The target was UPF0250 protein Kkor_0335, from Kangiellaceae.

Target sequence: MTQNYDRDELWQFPCEICFKVMAVNRDGIDMEVAEVVNRHAPNDYSPASKLSRDGNYVSLSFMVVVETKEQVDAMYREVFTVEGVKMTL

Starting nanobody, numbered sequentially along the chain: EVQLVESGGGLVQPGGSLRLSCAASGFTDDFLYASWVRQAPGKGLEWVATIRYETGKKDYVDSVKGRFTISRDNAKKSLYLQMNSLRAEDTAVYYCAKLGPGPSSKAYRGQGTLVTVSS

This is the structural model for those sequences.
């Protein structure tokens, strides 16, 4: 199923988003990604993790309350600085 | 309204090639990142490739390195995946996922295009 959003006209802050990241399955990847999330949306968020079928990659999902566009943009930009992050969803 | 439309899938024999395309509409600015993901029947999503638009850096899951090439056309706002030396395990629905500019930070994903690799 395809979801299309009218992002500029439908965003009302604060709001909750599902921030999902696909990354290499390595020790500490969940904590390093969580650090980025919690730095920009200050809280104690932890991801729900789901491994790929080969176990080489992990999907990390956060339900994050965000208050500004700048906060969201920073999270998406900065998560790619974590070694092993391959994409966001 | 933002939409992503994948195309180029089909039935191909092992060793064959296909080129997937992803057309974007409703975007007025350049993309920051774009990716291909795939889902085999009854399986979860598997990341395939990412291109970073600012640097042009490309990255691939190990199982497709040397066989698949991600590319883009900035003028057309299009993303491509060239798939060579296809194998049965590449059979999946392929989706593009893009992080658009502006206030929306969610990745967008289309309906997918089916690639079947079978003798």
């Amino acid at each position: 199923m395809t979801q299309n959003y009218d992002r500029d006209e439908l965003w009302q802050f604060p709001c909750e988003i599902c921030f999902k990241v696909m990354a290499v399955n390595r020790d500490g990847i969940d904590m390093e990604v969580a650090e980025v999330v919690n730095r920009h949306a200050p809280n104690d968020y932890s991801p729900a993790s789901k491994l790929s079928r080969d176990g080489n990659y992990v999907s990390l999902s956060f339900m994050v309350v965000v208050e500004t566009k700048e906060q969201v943009d920073a999270m998406y930009r900065e998560v790619f600085t974590v070694e092993g992050v391959k994409m966001t969803l | 309204e933002v939409q992503l439309v994948e195309s180029g899938g089909g039935l191909v024999q092992p060793g064959g090639s296909l080129r997937l395309s992803c057309a974007a509409s409703g975007f007025t600015d350049d993309f920051l990142y774009a990716s291909w993901v795939r889902q085999a029947p009854g399986k979860g999503l598997e990341w395939v490739a990412t291109i970073r638009y600012e640097t042009g850096k490309k990255d691939y899951v190990d199982s497709v390195k040397g066989r698949f090439t991600i590319s883009r056309d900035n003028a057309k706002k299009s993303l491509y995946l060239q798939m060579n030396s296809l194998r049965a395990e590449d059979t999946a629905v392929y989706y593009c996922a893009k992080l658009g500019p502006g206030p929306s930070s969610k990745a967008y994903r289309g309906q997918g295009t089916l690639v079947t690799v079978s003798s």

All structures and effects on binding here are a prediction model's presumably reasonable guesses, and none was measured.

## Mutant 1

Changing the binder's serine 35 to threonine in CDR1 and serine 105 to glycine in CDR3 gave a mutant that scored below the starting design. Neither molecule could be placed reliably on the target, so contacts offered no explanation.

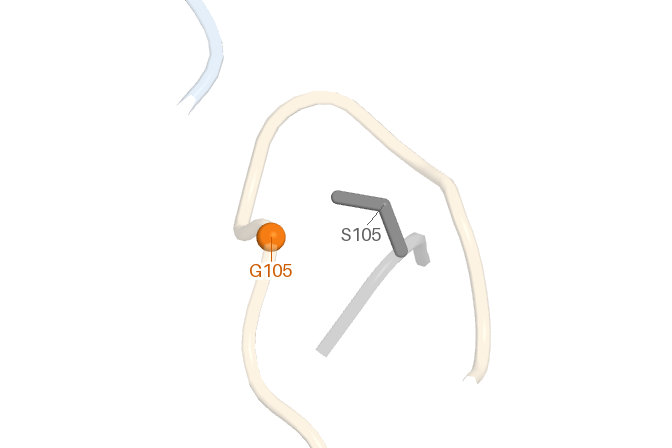
Serine 105 to glycine, with the old binder overlaid on the new pose; old side chains are gray, new ones orange and target residues blue, though none is near enough to appear here. Dashes in these pictures mark polar contacts in a single prediction; the discussion ignores those that don't recur across predictions.

## Mutant 2

With tyrosine 33 to arginine in CDR1 and leucine 99 to valine in CDR3, the nanobody was predicted to bind worse. Its placement was still uncertain, and the starting design remained the running best.

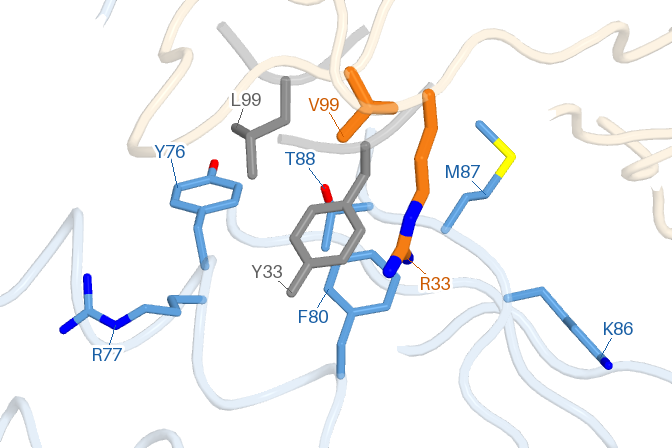
Tyrosine 33 to arginine and leucine 99 to valine, near the target's Tyr76, Phe80 and Met87.

## Mutant 3

Tyrosine 33 to alanine, together with serine 104 to asparagine and lysine 106 to arginine in CDR3, scored above the start and became the running best.

A credible pose emerged, with Ala33 against the target's Phe80. Asn104 and Arg106 only grazed the target's Tyr5 and Leu89, respectively. Alanine may have left room for the phenyl ring that tyrosine and arginine did not, though it was never tested alone.

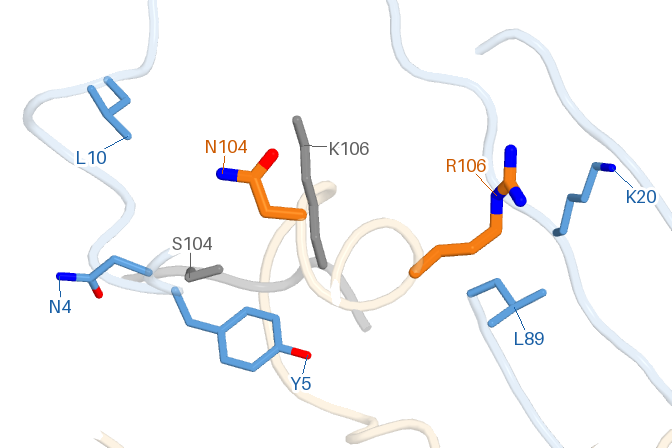
Lysine 106 to arginine and serine 104 to asparagine near the target's Tyr5 and Leu89, with the old binder overlaid on the new pose.

## Mutant 4

Two CDR3 mutations, proline 101 to leucine and proline 103 to tyrosine, gave a design predicted to bind far better. Both were carried forward.

Pro101 had rested on the target's Asp73, and leucine reached Arg77 as well. Position 103 traded packing on the target's Trp11 for a light touch on Lys69. As the pose shifted, the binder's Gly102 backbone gained hydrogen bonds to the target's Lys69 and Asp73, and the binder's Ser105 bonded to Asp73 too. Removing the prolines may have freed the loop to settle along this helix.

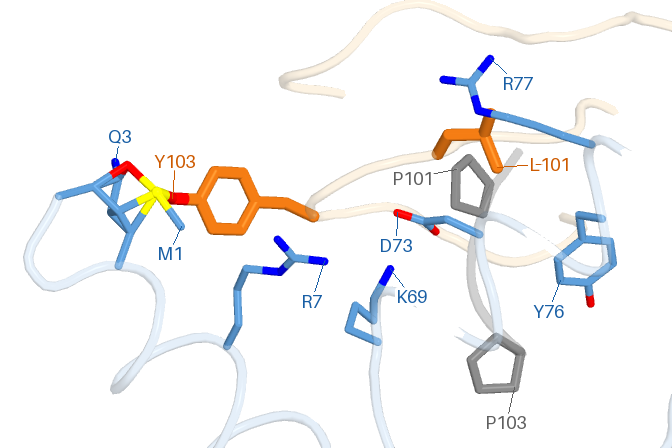
Proline 101 to leucine and proline 103 to tyrosine, beside the target's Lys69, Asp73 and Arg77.

## Mutant 5

Returning tyrosine 103 to proline while changing serine 105 to alanine scored below the running best. Position 103 still just brushed the target's Lys69. Alanine packed on the target's Asp73 but had no hydroxyl to keep serine's hydrogen bond, and the binder's Gly102 lost its bond there too. Leaving that carboxylate with fewer partners was a plausible cost.

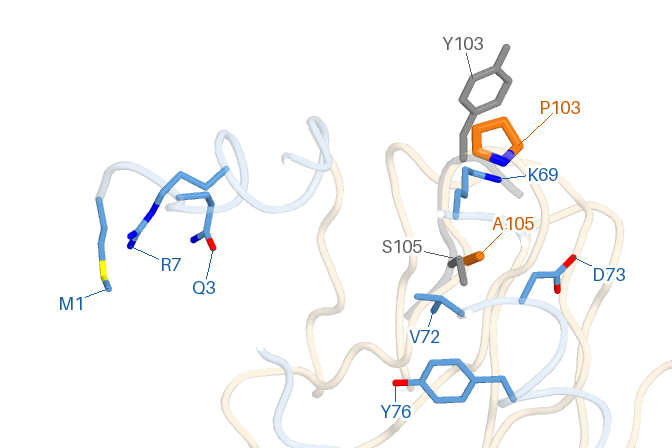
Serine 105 to alanine and tyrosine 103 to proline, with the target's Lys69, Val72 and Asp73.

## Mutant 6

The combination of serine 35 to threonine, leucine 99 to tyrosine and serine 105 to arginine was predicted to bind far worse. The old residues had packed on the target's Met87, Tyr76 and Lys69, respectively, whereas the mutant had no dependable pose. Every replacement was larger, so crowding was a possible cause.

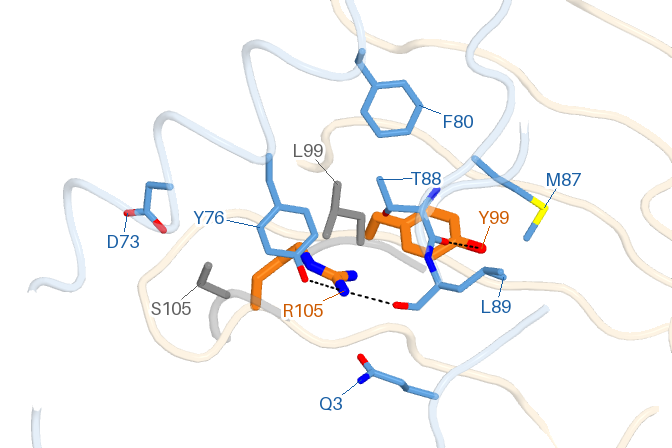
Serine 105 to arginine and leucine 99 to tyrosine, near the target's Asp73, Tyr76 and Phe80.

## Mutant 7

Leucine 32 to tyrosine in CDR1, paired with serine 105 to proline, scored above the running best and replaced it.

Proline gave up serine's hydrogen bond but nestled among the target's Trp11, Lys69, Val72 and Asp73. That broader packing, which alanine had not achieved, may have repaid the loss. Tyr32 kept leucine's contact with the target's Phe80 but not with Arg77. The binder's Leu101 also reached the target's Tyr76, and its Asn104 hydrogen-bonded to Trp11, although its Gly102 let go of Lys69.

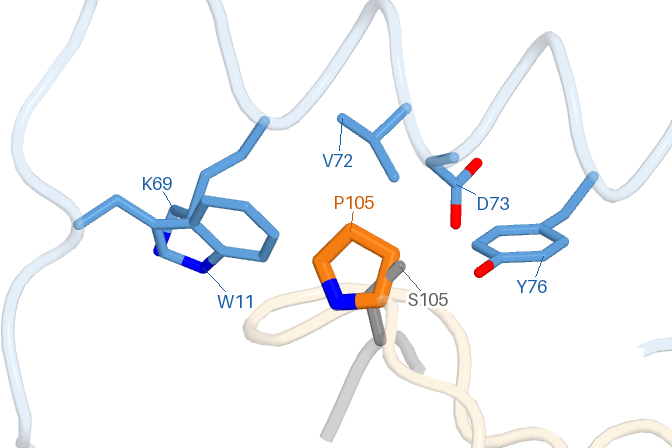
Serine 105 to proline, among the target's Trp11, Lys69, Val72 and Asp73.

## Mutant 8

A mutant carrying phenylalanine 27 to tyrosine in CDR1, serine 35 to isoleucine and proline 105 to asparagine scored far below the running best.

Position 27 made no lasting contact either way, and position 35 stayed on the target's Met87. Asn105 left proline's niche for the target's Tyr76, while the binder's Leu99 and Leu101 lost that ring in the shifted pose. Proline's rigidity may have been holding the loop in register.

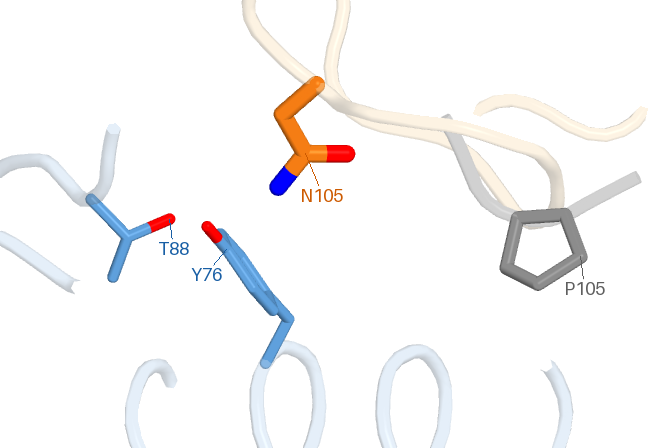
Proline 105 to asparagine near the target's Tyr76 and Thr88, with the old binder overlaid on the new pose.

## Mutant 9

After phenylalanine 27 to aspartate, leucine 101 to asparagine and arginine 106 to phenylalanine, the nanobody was predicted to bind far worse.

Leu101 had spanned the target's Asp73, Tyr76 and Arg77, but asparagine offered only a hydrogen bond to Arg77. Phe106 stayed on the target's Trp11 and exchanged Tyr5 for Ile17, while position 27 remained uninvolved. The pose moved and the binder's Leu99 also left Tyr76, suggesting that lost helix packing outweighed the new contacts.

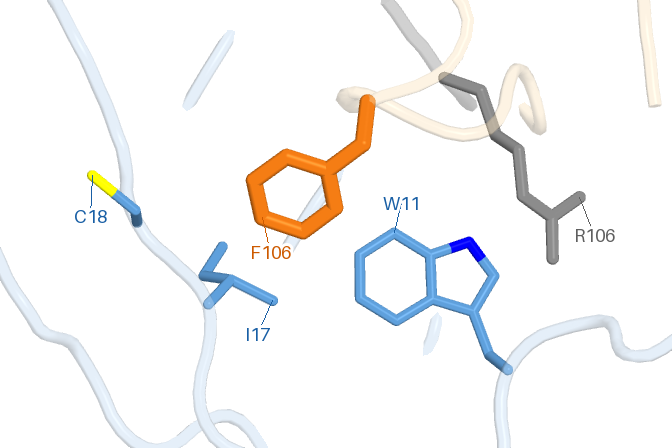
Arginine 106 to phenylalanine near the target's Trp11 and Ile17, with the old binder overlaid on the new pose.

## Mutant 10

Phenylalanine 27 to tryptophan, serine 35 to tryptophan and asparagine 104 to aspartate together scored far below the running best.

Trp27 found no steady partner, and Asp104 touched the target's Trp11 without the former hydrogen bond. Trp35 extended beyond the target's Met87 to Phe80 and Thr88. Its bulk may have displaced the binder's Tyr32 and Arg52, which both lost their packing on Phe80 as the pose changed. A new salt bridge from the binder's Glu54 to the target's Arg77 did not compensate.

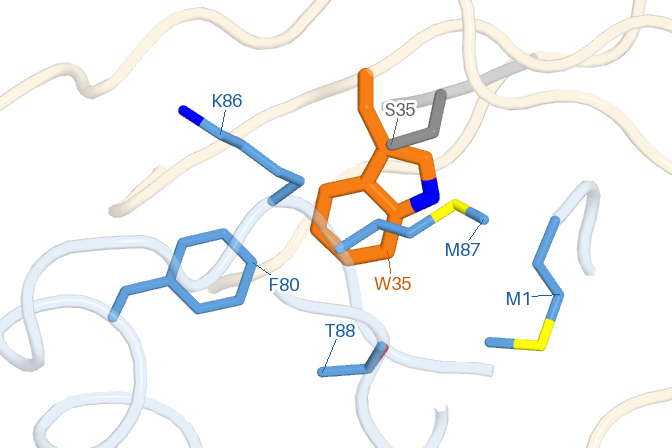
Serine 35 to tryptophan, beside the target's Phe80, Met87 and Thr88.

## Mutant 11

Changing alanine 97 to methionine and arginine 106 to isoleucine, both in CDR3, produced a design predicted to bind far worse.

Methionine pressed on the target's Met87 and Leu89, which alanine had only skimmed, and position 106 left the target's Tyr5 and Trp11 for Leu89. The binder shifted, its Tyr32 moving from the target's Phe80 to Asp73 and Tyr76, and its Leu99 and Leu101 losing Tyr76. Extra hydrophobic contact in one place apparently cost the fit elsewhere.

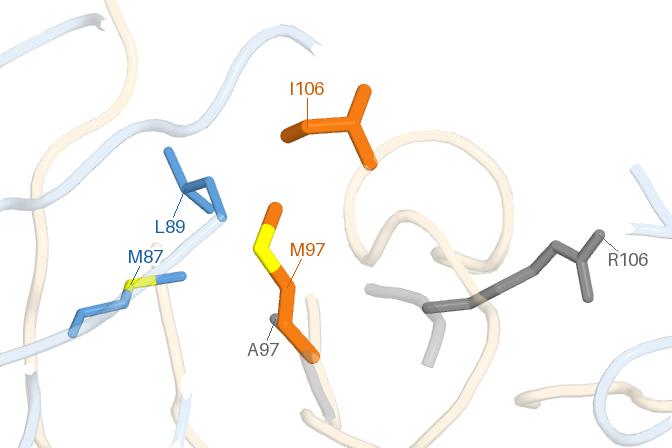
Arginine 106 to isoleucine and alanine 97 to methionine near the target's Met87 and Leu89, with the old binder overlaid on the new pose.

## Mutant 12

Alanine 34 to serine in CDR1 and glycine 100 to alanine in CDR3 scored above the running best, and both were kept. Neither position touched the target consistently before or after, although the binder's Tyr32 gained packing on the target's Arg77. The benefit may have come indirectly through loop shape, since alanine restricts a backbone more than glycine does.

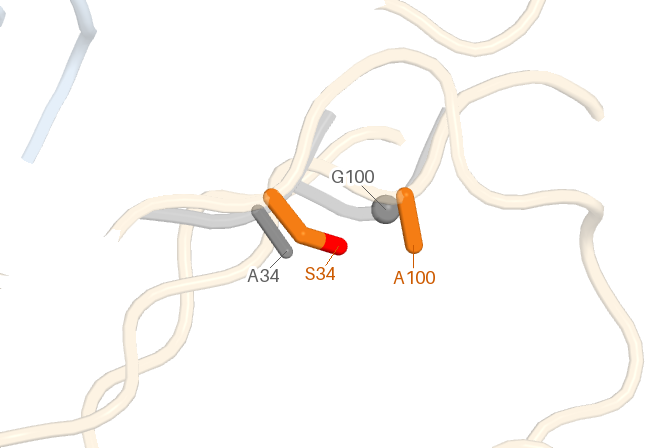
Alanine 34 to serine and glycine 100 to alanine, with no target residue near enough to draw.

## Mutant 13

With tyrosine 103 to glutamate and alanine 107 to threonine in CDR3, the mutant scored about level with the running best and was not adopted.

Glu103 formed a salt bridge with the target's Lys69. Thr107 kept alanine's contact with the target's Leu89 and added packing and a hydrogen bond at Thr88. The binder's Asn104, however, lost its bond to the target's Trp11. That loss, or the cost of stripping water from polar groups, may have cancelled the gains.

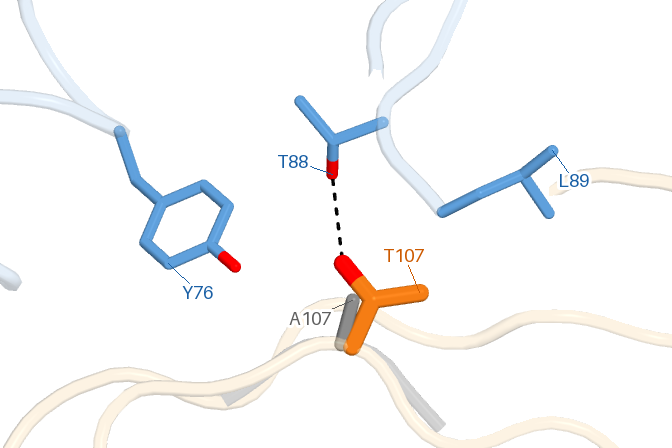
Alanine 107 to threonine, with the target's Tyr76, Thr88 and Leu89.

## Mutant 14

Mutating proline 105 to arginine and tyrosine 108 to serine in CDR3 left the design scoring far below the running best.

Position 108 had no stable contact in either form. Arg105 lay on the target's Tyr76 instead of Lys69, Val72 and Asp73, probably too long for proline's niche. In the altered pose, the binder's Tyr32, Leu101 and Asn104 lost their respective interactions with the target's Arg77, Tyr76 and Trp11.

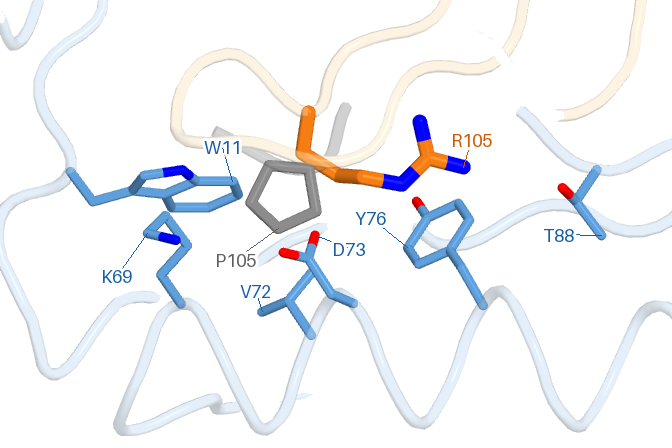
Proline 105 to arginine, near the target's Lys69, Val72, Asp73 and Tyr76.

## Mutant 15

Serine 35 to isoleucine, threonine 50 to tyrosine in CDR2 and leucine 99 to valine yielded a nanobody predicted to bind far worse.

No convincing pose remained. Previously, Ser35 had sat on the target's Met87, Thr50 had hydrogen-bonded to the target's Lys86 backbone, and Leu99 had bridged the target's Tyr76 and Phe80. Added bulk against the strand or valine's shorter reach could each have contributed.

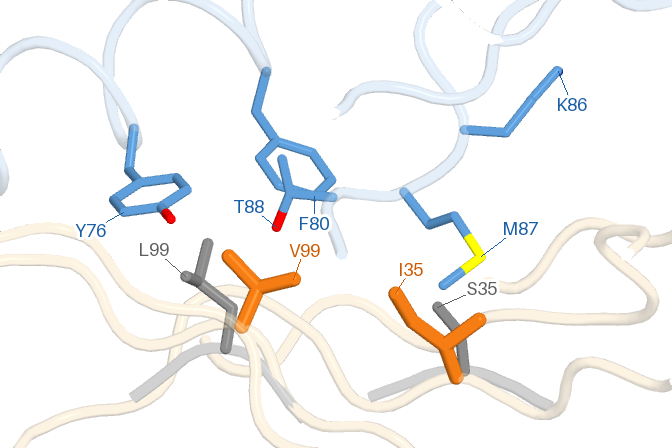
Leucine 99 to valine and serine 35 to isoleucine near the target's Tyr76, Phe80 and Met87, with the mutant overlaid on the earlier pose.

## Mutant 16

Tyrosine 103 to glycine plus proline 105 to alanine scored far below the running best. Gly103 made a backbone hydrogen bond to the target's Lys69, but Ala105 retained only Asp73 among proline's target partners. The binder's Leu101 came off the target's Tyr76, and its Asn104 lost the bond to Trp11. Both mutations add flexibility, which may have loosened the loop.

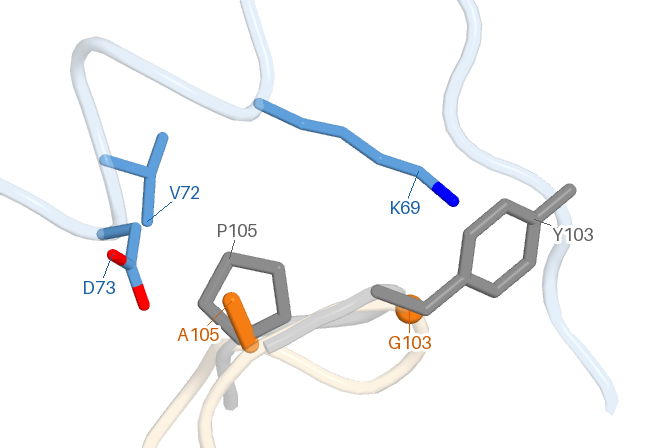
Proline 105 to alanine and tyrosine 103 to glycine, beside the target's Lys69, Val72 and Asp73.

## Mutant 17

Reverting tyrosine 32 to leucine alongside proline 105 to arginine gave a mutant predicted to bind far worse. Leu32 held the target's Phe80 but lost Arg77, and Arg105 swung to the target's Tyr5 as the pose moved. The binder's Leu101 and Asn104 suffered the same losses as in mutants 14 and 16, pointing to the missing proline as a likely common cause.

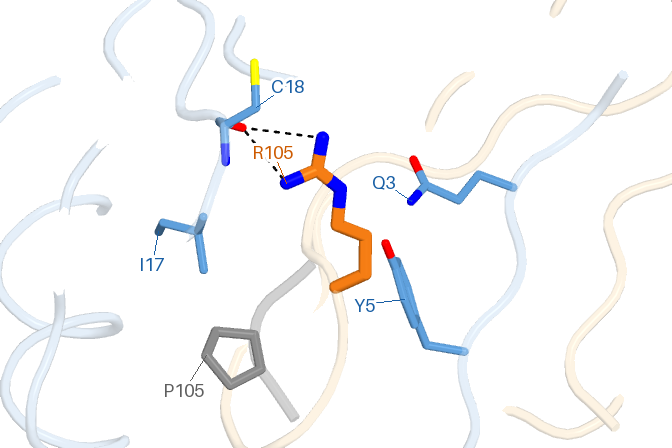
Proline 105 to arginine near the target's Tyr5 and Ile17, with the old binder overlaid on the new pose.

## Mutant 18

Leucine 101 to histidine with asparagine 104 to lysine scored far below the running best.

Histidine packed against and hydrogen-bonded to the target's Arg77 but gave up Asp73 and Tyr76. Lysine touched the target's Trp11 without asparagine's hydrogen bond. The binder's Leu99 lost Tyr76, and its Pro105 slid there from the target's Lys69 and Asp73. As in mutant 9, a polar bond at position 101 seemed a poor substitute for leucine's packing.

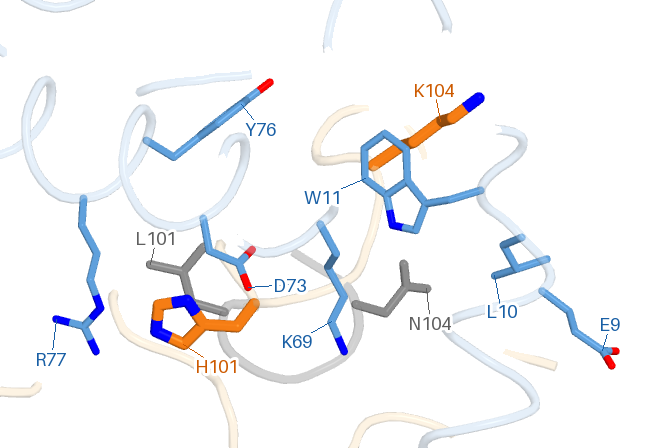
Leucine 101 to histidine and asparagine 104 to lysine, with the target's Trp11, Asp73, Tyr76 and Arg77.

## What the predictions favored

Mutant 12 was the best overall and was predicted to bind far better than the start. It also carried the mutations of mutants 3, 4 and 7.

Final sequence: EVQLVESGGGLVQPGGSLRLSCAASGFTDDFYASSWVRQAPGKGLEWVATIRYETGKKDYVDSVKGRFTISRDNAKKSLYLQMNSLRAEDTAVYYCAKLALGYNPRAYRGQGTLVTVSS

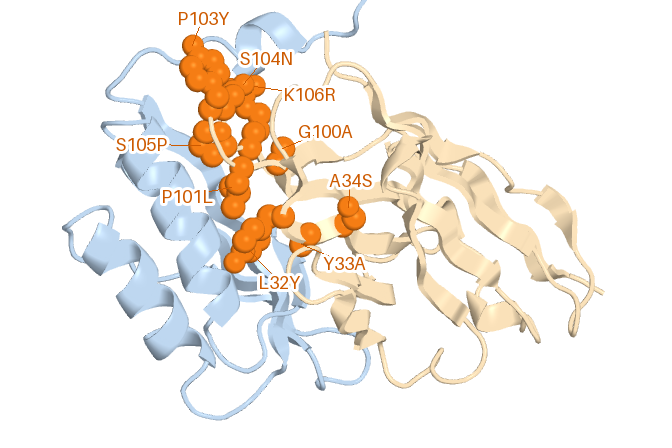
The whole final complex, with the target pale blue, the binder pale orange and side chains that differ from the start as orange spheres.

Mutations always came in groups, so the preferences of single positions were inferences. The predictions favored a CDR3 fitted along the target's helix from Lys69 to Phe80. On the binder, that meant nonpolar leucines at 99 and 101, a compact, rigid proline at 105, and a backbone hydrogen bond from Gly102. Asn104 and Arg106 supplied a hydrogen bond and packing, respectively, to the target's Trp11.

Around the target's Phe80, the favored binder offered an aromatic Tyr32, a small Ala33 and Arg52, which also bonded to the target's backbone. The target's Lys86 and Met87 were met by unchanged binder residues: a small Ser35, hydrophobic Val37 and Trp47 from the framework, a hydrogen-bonding Thr50 and a salt-bridging Asp59.

The predictions argued against enlarging the binder's position 35, making 101 polar, or replacing Leu99, Asn104, Pro105 or Arg106. Once this interface had formed, new salt bridges and hydrogen bonds did not rescue mutants that disturbed the packing on the target's Tyr76 or Phe80.